# Nanobody edits against a bacterial ester cyclase

Target ester cyclase: MMETMTENKAVVRRFNEEVIAEGNLESFKELMDEQFINRSAPEGMDNGPAGMIYFFNEILRPAMPDIHVTIHQQVAEGDLVTTRKTISGTQTGALLGIPATGRAVNIDVIDIVRVKDGKYFEHWGITSLPEVLSQLQN

Starting nanobody: QVQLQESGGGLVQAGGSLRLSCTTSGFTSNIVILSWFRQAPGEEREFVGRIILEDGSTRYADSVKGRFTISRDNAKNTFYLQMNSLKTEDTAVYYCAASDIELRFQYWGQGTQVTVSS

Predicted complex (target, then binder):
């Protein structure tokens, strides 16, 4: 129980560091269940593994190549890991139609991941991305 | 107040090396990333590399990977960009930048010119 929750927290830490920040596709394949569902996927975006990696690799990281994830807290219960984190970088590329500003981007995130057999299986999240986009536009 | 100042730029022949410095002051624990960017005339700023202050981990753009290295000297409050095997396409103004995660603010240095001649 406690060892499993500790292992599940580590899976989520590895995903944030190796996949989100570094774009490591080998880690993505290792840590992602093929049947994964993002219950918070925006309308019109694929809610499976392809949609999640597309967002990070094609939208977010190109817009802020110095991207880093700061994990503030993690709480685990059963097979669920809740993470409060900030995704940070410098906007030196276009982001969702907004030309590069050179400004700091700090996206606050609270998400919940269901981990199954050491892999991302289900995800819910709320982010400050809409507010960040509004601030980048003025 | 946070300040960044680059130095060490200059003229160097292709295949040569140069070390840039970013002298820092006023950093708090809320500064989490130090980044190097470069900008050639008429182009947008291009990512070069960054170091995470907490653990020292680094990441580099593909165009400089294996040739450039970021390091830190805490005693001198200075970050370095060691540039080896320089190419003419590395010619640019080089900037260091830092982000404060609590203030949501980006700090930029003034830049230092690097010119690589053939």

The target site includes a loop at Pro65 to Ile67, neighbouring strands bearing His68, Thr90 and Asn106, and helical residues such as Ala21 and Glu22. Numbering is sequential along each chain and follows no antibody scheme. All structures and binding effects here are inferred by computation, not observed.

## R104N

Binder Arg104, in CDR3, forms a salt bridge with target Asp108 and rests against target Asn106, hydrogen-bonding to its backbone. With asparagine here, the modelled interface improves, and the edit is kept.

Asn104 gives up the salt bridge and hydrogen-bonds to target Asn106 and Gln135. A compact amide probably suits these neutral polar partners better than a long, charged side chain.

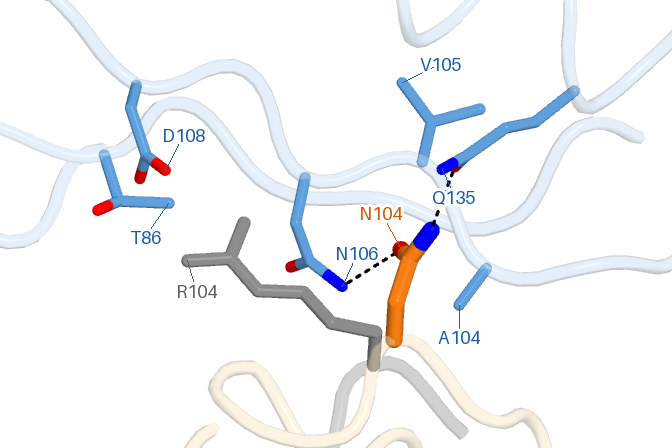
R104N near target Asn106, Asp108 and Gln135, with the old side chain gray, the new one orange and target residues blue. Only one of the repeated predictions is pictured each time, with dashes for its possible hydrogen bonds; the text follows the consensus of the predictions, so the two can differ.

## Q106T

In CDR3, Gln106 hydrogen-bonds to target Thr90 and lies against Thr90, Arg103 and Ala104. The modelled interface deteriorates sharply with threonine, so glutamine stays.

Thr106 still bonds to Thr90, as binder Ser99 now does, but it loses target Arg103 and Ala104, and binder Phe37 leaves Thr90. Threonine seems too short to cover this patch.

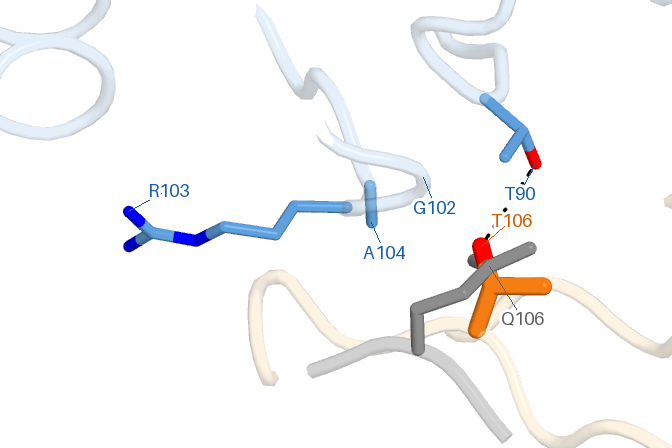
Q106T beside target Thr90, Arg103 and Ala104.

## R59M

Arg59 of CDR2 hydrogen-bonds to the target backbone at Ala21, Pro65 and Ile67, pairs with Glu22 and touches Asp66. In this mutant the modelled interface deteriorates severely, and the edit is dropped.

The nanobody cannot be placed reliably. Methionine is long and flexible, but it likely falls short because its side chain offers backbone carbonyls no hydrogen bonds.

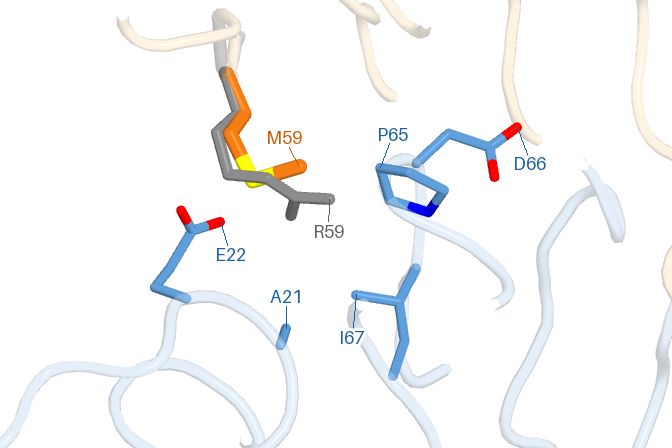
R59M overlaid on the earlier pose, with target Ala21, Glu22 and Pro65 to Ile67.

## S35V

Ser35, in CDR1, sits against target Asp66 and hydrogen-bonds to it. Valine makes the modelled interface deteriorate greatly, and serine is retained.

No dependable binding geometry emerges. Replacing the hydroxyl with a branched hydrocarbon may both crowd the target aspartate and deprive it of a partner.

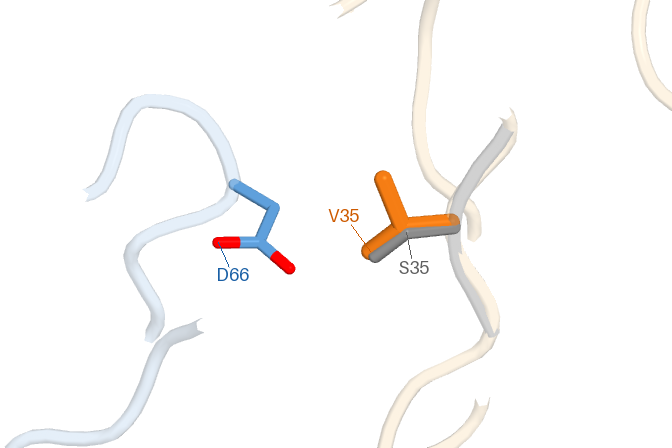
S35V overlaid on the earlier pose beside target Asp66.

## R50H

Binder Arg50, in CDR2, forms a salt bridge with target Glu22, touches Asp66 and bonds to the Ile67 backbone. The modelled interface deteriorates steeply with histidine, which is not kept.

The mutant's placement is uncertain. Shorter and mostly neutral, histidine probably cannot match arginine's reach into this acidic region.

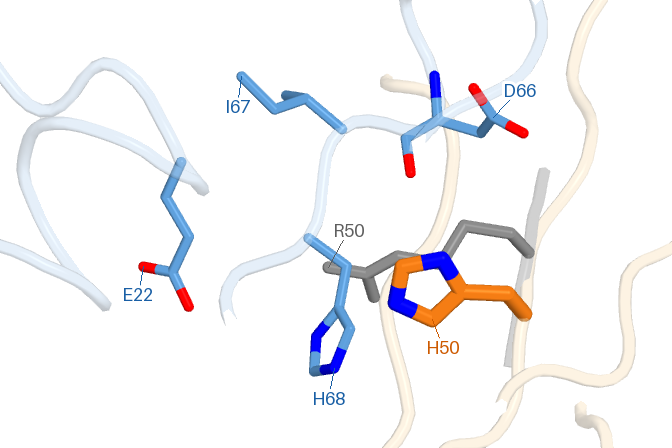
R50H among target Glu22, Asp66, Ile67 and His68.

## I52G

Ile52 of CDR2 leans on target His68. With glycine, the modelled interface is essentially unchanged, so the best design so far still carries only R104N.

Gly52 hardly reaches His68, but binder Arg50 now meets that residue and bonds to the target Asp66 backbone. Binder Arg50 and Arg59 lose their salt bridges to target Glu22, while Arg59 releases the target Ile67 backbone and approaches positively charged Arg61. The gains and losses plausibly cancel.

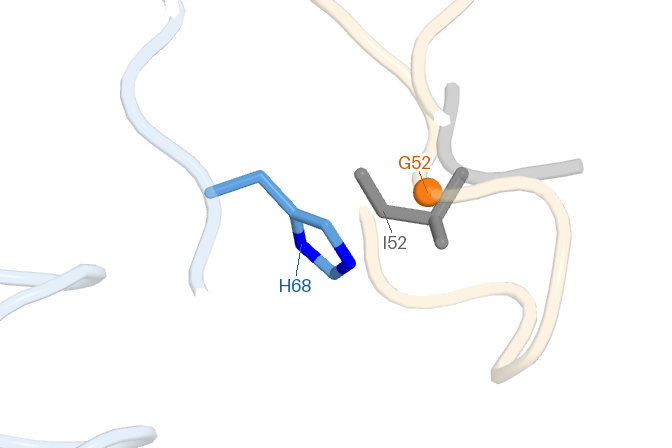
I52G beside target His68.

## R59M and I101N

Binder Arg59 engages target Glu22, Asp66 and the nearby backbone, while CDR3 Ile101 rests on target Asn106 in the best design so far. When both are replaced, the modelled interface deteriorates heavily, and neither edit is kept.

There is no trustworthy pose to inspect. R59M alone already causes a large decline, so the effect of I101N remains unknown.

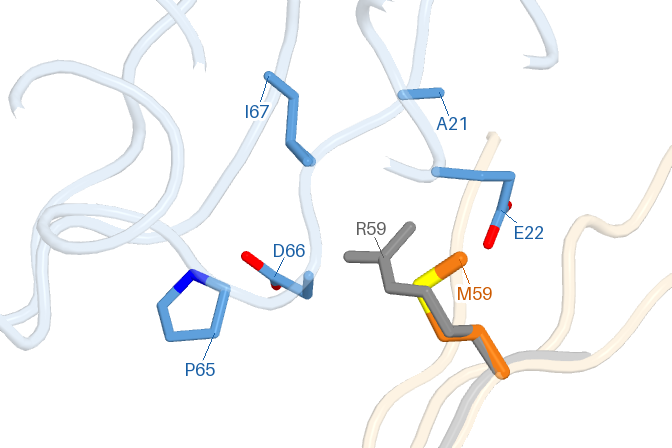
R59M from the double mutant, overlaid on the earlier pose near target Ala21, Glu22 and Pro65 to Ile67.

## V32I and D100K

Val32 in CDR1 only grazes target His68 and Thr70, and Asp100 in CDR3 brushes target Asn106. The modelled interface deteriorates by a wide margin, and both edits are discarded.

The complex is too uncertain for its contacts to explain this. Added bulk at binder position 32, charge reversal at 100, or both could disturb the binding loops.

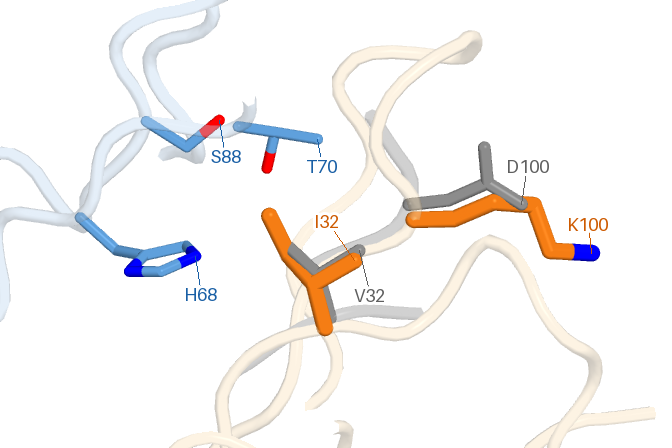
V32I and D100K, with target His68, Thr70 and Ser88.

## Q106D

Binder Gln106 spans target Thr90, Arg103 and Ala104. Under aspartate the modelled interface deteriorates drastically, so the edit is set aside.

No reliable pose results, despite the positive target arginine nearby. Glutamine's length and neutral amide probably matter more than an opposite charge.

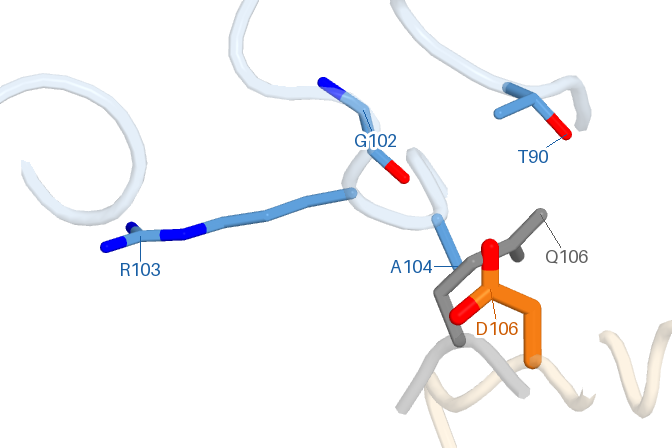
Q106D near target Thr90, Arg103 and Ala104.

## S99N

Ser99, in CDR3, makes only glancing contact with target Ala104. The modelled interface improves with asparagine, and S99N joins R104N in the best design so far.

Asn99 hydrogen-bonds to target Asn106 and the backbone of target Gly89. Its slightly longer side chain appears to reach polar partners that serine leaves unused.

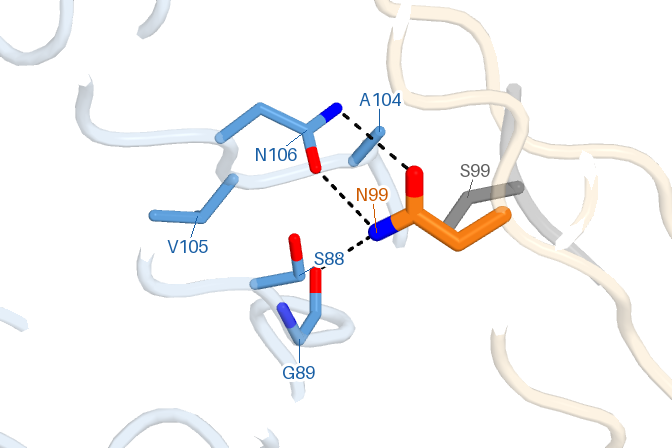
S99N among target Gly89, Ala104 and Asn106.

## Q106H

Binder Gln106 still bonds to target Thr90 and covers Arg103 and Ala104. Histidine causes the modelled interface to deteriorate strongly, and glutamine remains.

His106 keeps the same partners, so its own contacts do not explain the decline. Elsewhere, binder Asn99 and Ile101 lose target Asn106, while the binder Asp100 backbone gains it and Ile101 meets target Thr86. The ring may push CDR3 into a less favorable arrangement.

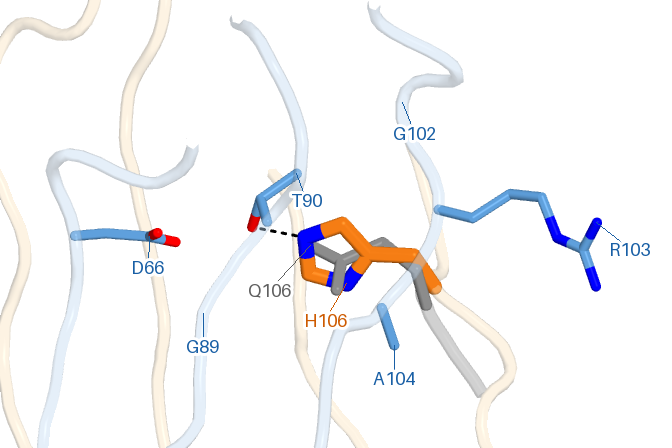
Q106H with target Gly89, Thr90, Arg103 and Ala104.

## R59L

Binder Arg59 bonds to the target backbone at Ala21, Pro65 and Ile67 and pairs with Glu22. The leucine mutant shows a large deterioration of the modelled interface and is dropped.

Leu59 merely rests against target Glu22. Binder Arg50 also loses its salt bridge, and binder Asn99 its bond to target Asn106. As with methionine, the missing hydrogen-bond donors are the likely cause.

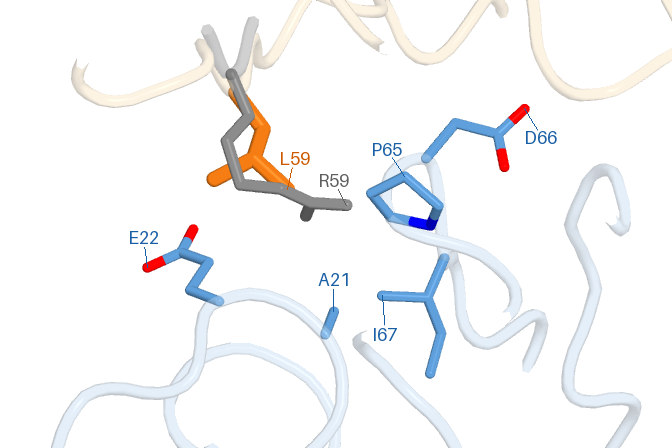
R59L near target Ala21, Glu22 and Pro65 to Ile67.

## N30S and I52G

Asn30 in CDR1 has no consistent target partner, while Ile52 in CDR2 lies against target His68. With both edits the modelled interface improves, and both are carried forward.

Ser30 likewise finds no lasting contact, and Gly52 only skims His68. Binder Arg50 gains contact with target His68 and a bond to the Asp66 backbone, and binder Asp55 hydrogen-bonds to His68, although binder Arg59 loses its bond to target Ile67. Removing the isoleucine side chain may let CDR2 settle closer. Yet I52G alone is neutral in the earlier design lacking Asn99, so neither edit can take sole credit.

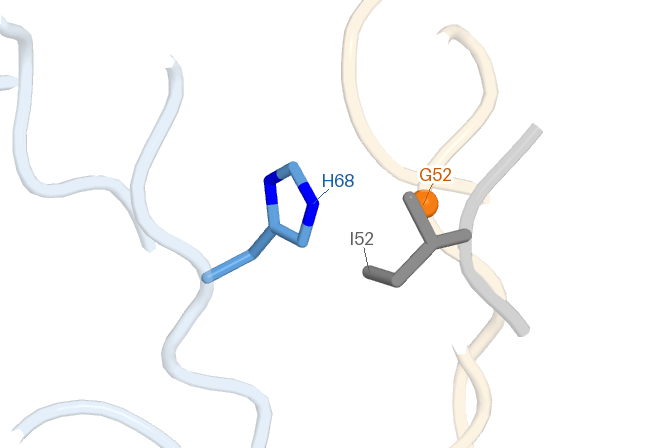
I52G from the double mutant, beside target His68.

## R50T

Binder Arg50 now lies against target Asp66 and His68 and bonds to the backbone of Asp66 and Ile67. With threonine the modelled interface deteriorates severely, so arginine stays.

The mutant has no well-defined placement. Like histidine, threonine presumably lacks the length and charge to engage this loop.

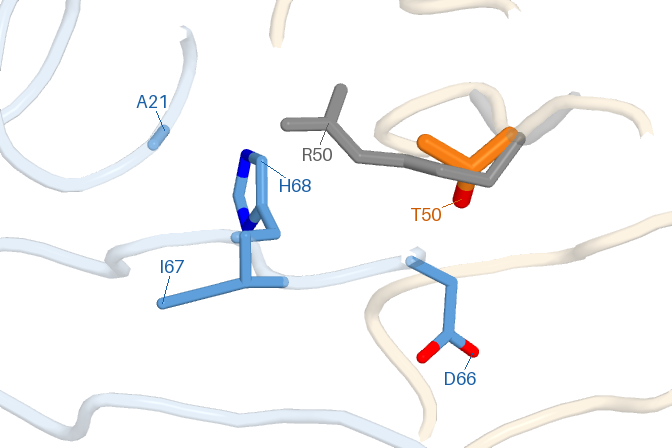
R50T overlaid on the earlier pose, with target Asp66, Ile67 and His68.

## N99R

Binder Asn99 links target Asn106 and the Gly89 backbone. The modelled interface deteriorates greatly with arginine, and the edit is rejected.

No convincing pose is found. Arginine is probably too large for a space that asparagine spans and serine underfills.

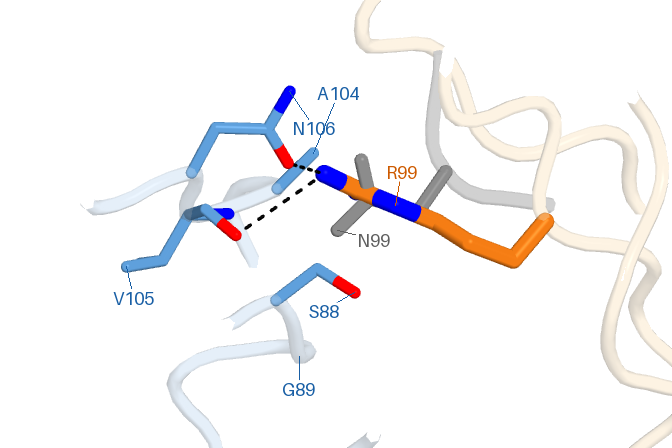
N99R among target Gly89, Ala104 and Asn106.

## The resulting design

The best design overall carries N30S, I52G, S99N and R104N. Its modelled interface improves greatly on the start and is predicted with confidence.

Final nanobody: QVQLQESGGGLVQAGGSLRLSCTTSGFTSSIVILSWFRQAPGEEREFVGRIGLEDGSTRYADSVKGRFTISRDNAKNTFYLQMNSLKTEDTAVYYCAANDIELNFQYWGQGTQVTVSS

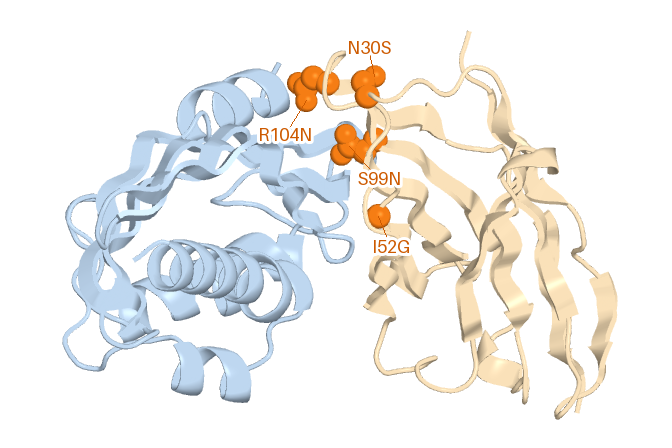
The final complex, with the target pale blue, the binder pale orange and side chains that differ from the start as orange spheres.

## What this target wants

Around the target's Pro65 to Ile67 loop, the predictions favor hydrogen-bond donors: arginines at binder positions 50 and 59 for the backbone, and a small hydroxyl at 35 for Asp66. Salt bridges to target Glu22 appear dispensable, since the final design lacks them, and binder position 52 can do without a side chain.

Along the target strands, they favor neutral amides of suitable length: binder Asn99 and Asn104 around target Asn106, and binder Gln106 over target Thr90. Binder Ile33, Phe37, Phe47, Ile101 and Trp108 supply nonpolar contact, though none is varied alone.

The predictions argue against hydrophobic replacements at binder positions 35 and 59, shorter residues at 50, a long cation at 99, and threonine, aspartate or histidine at 106.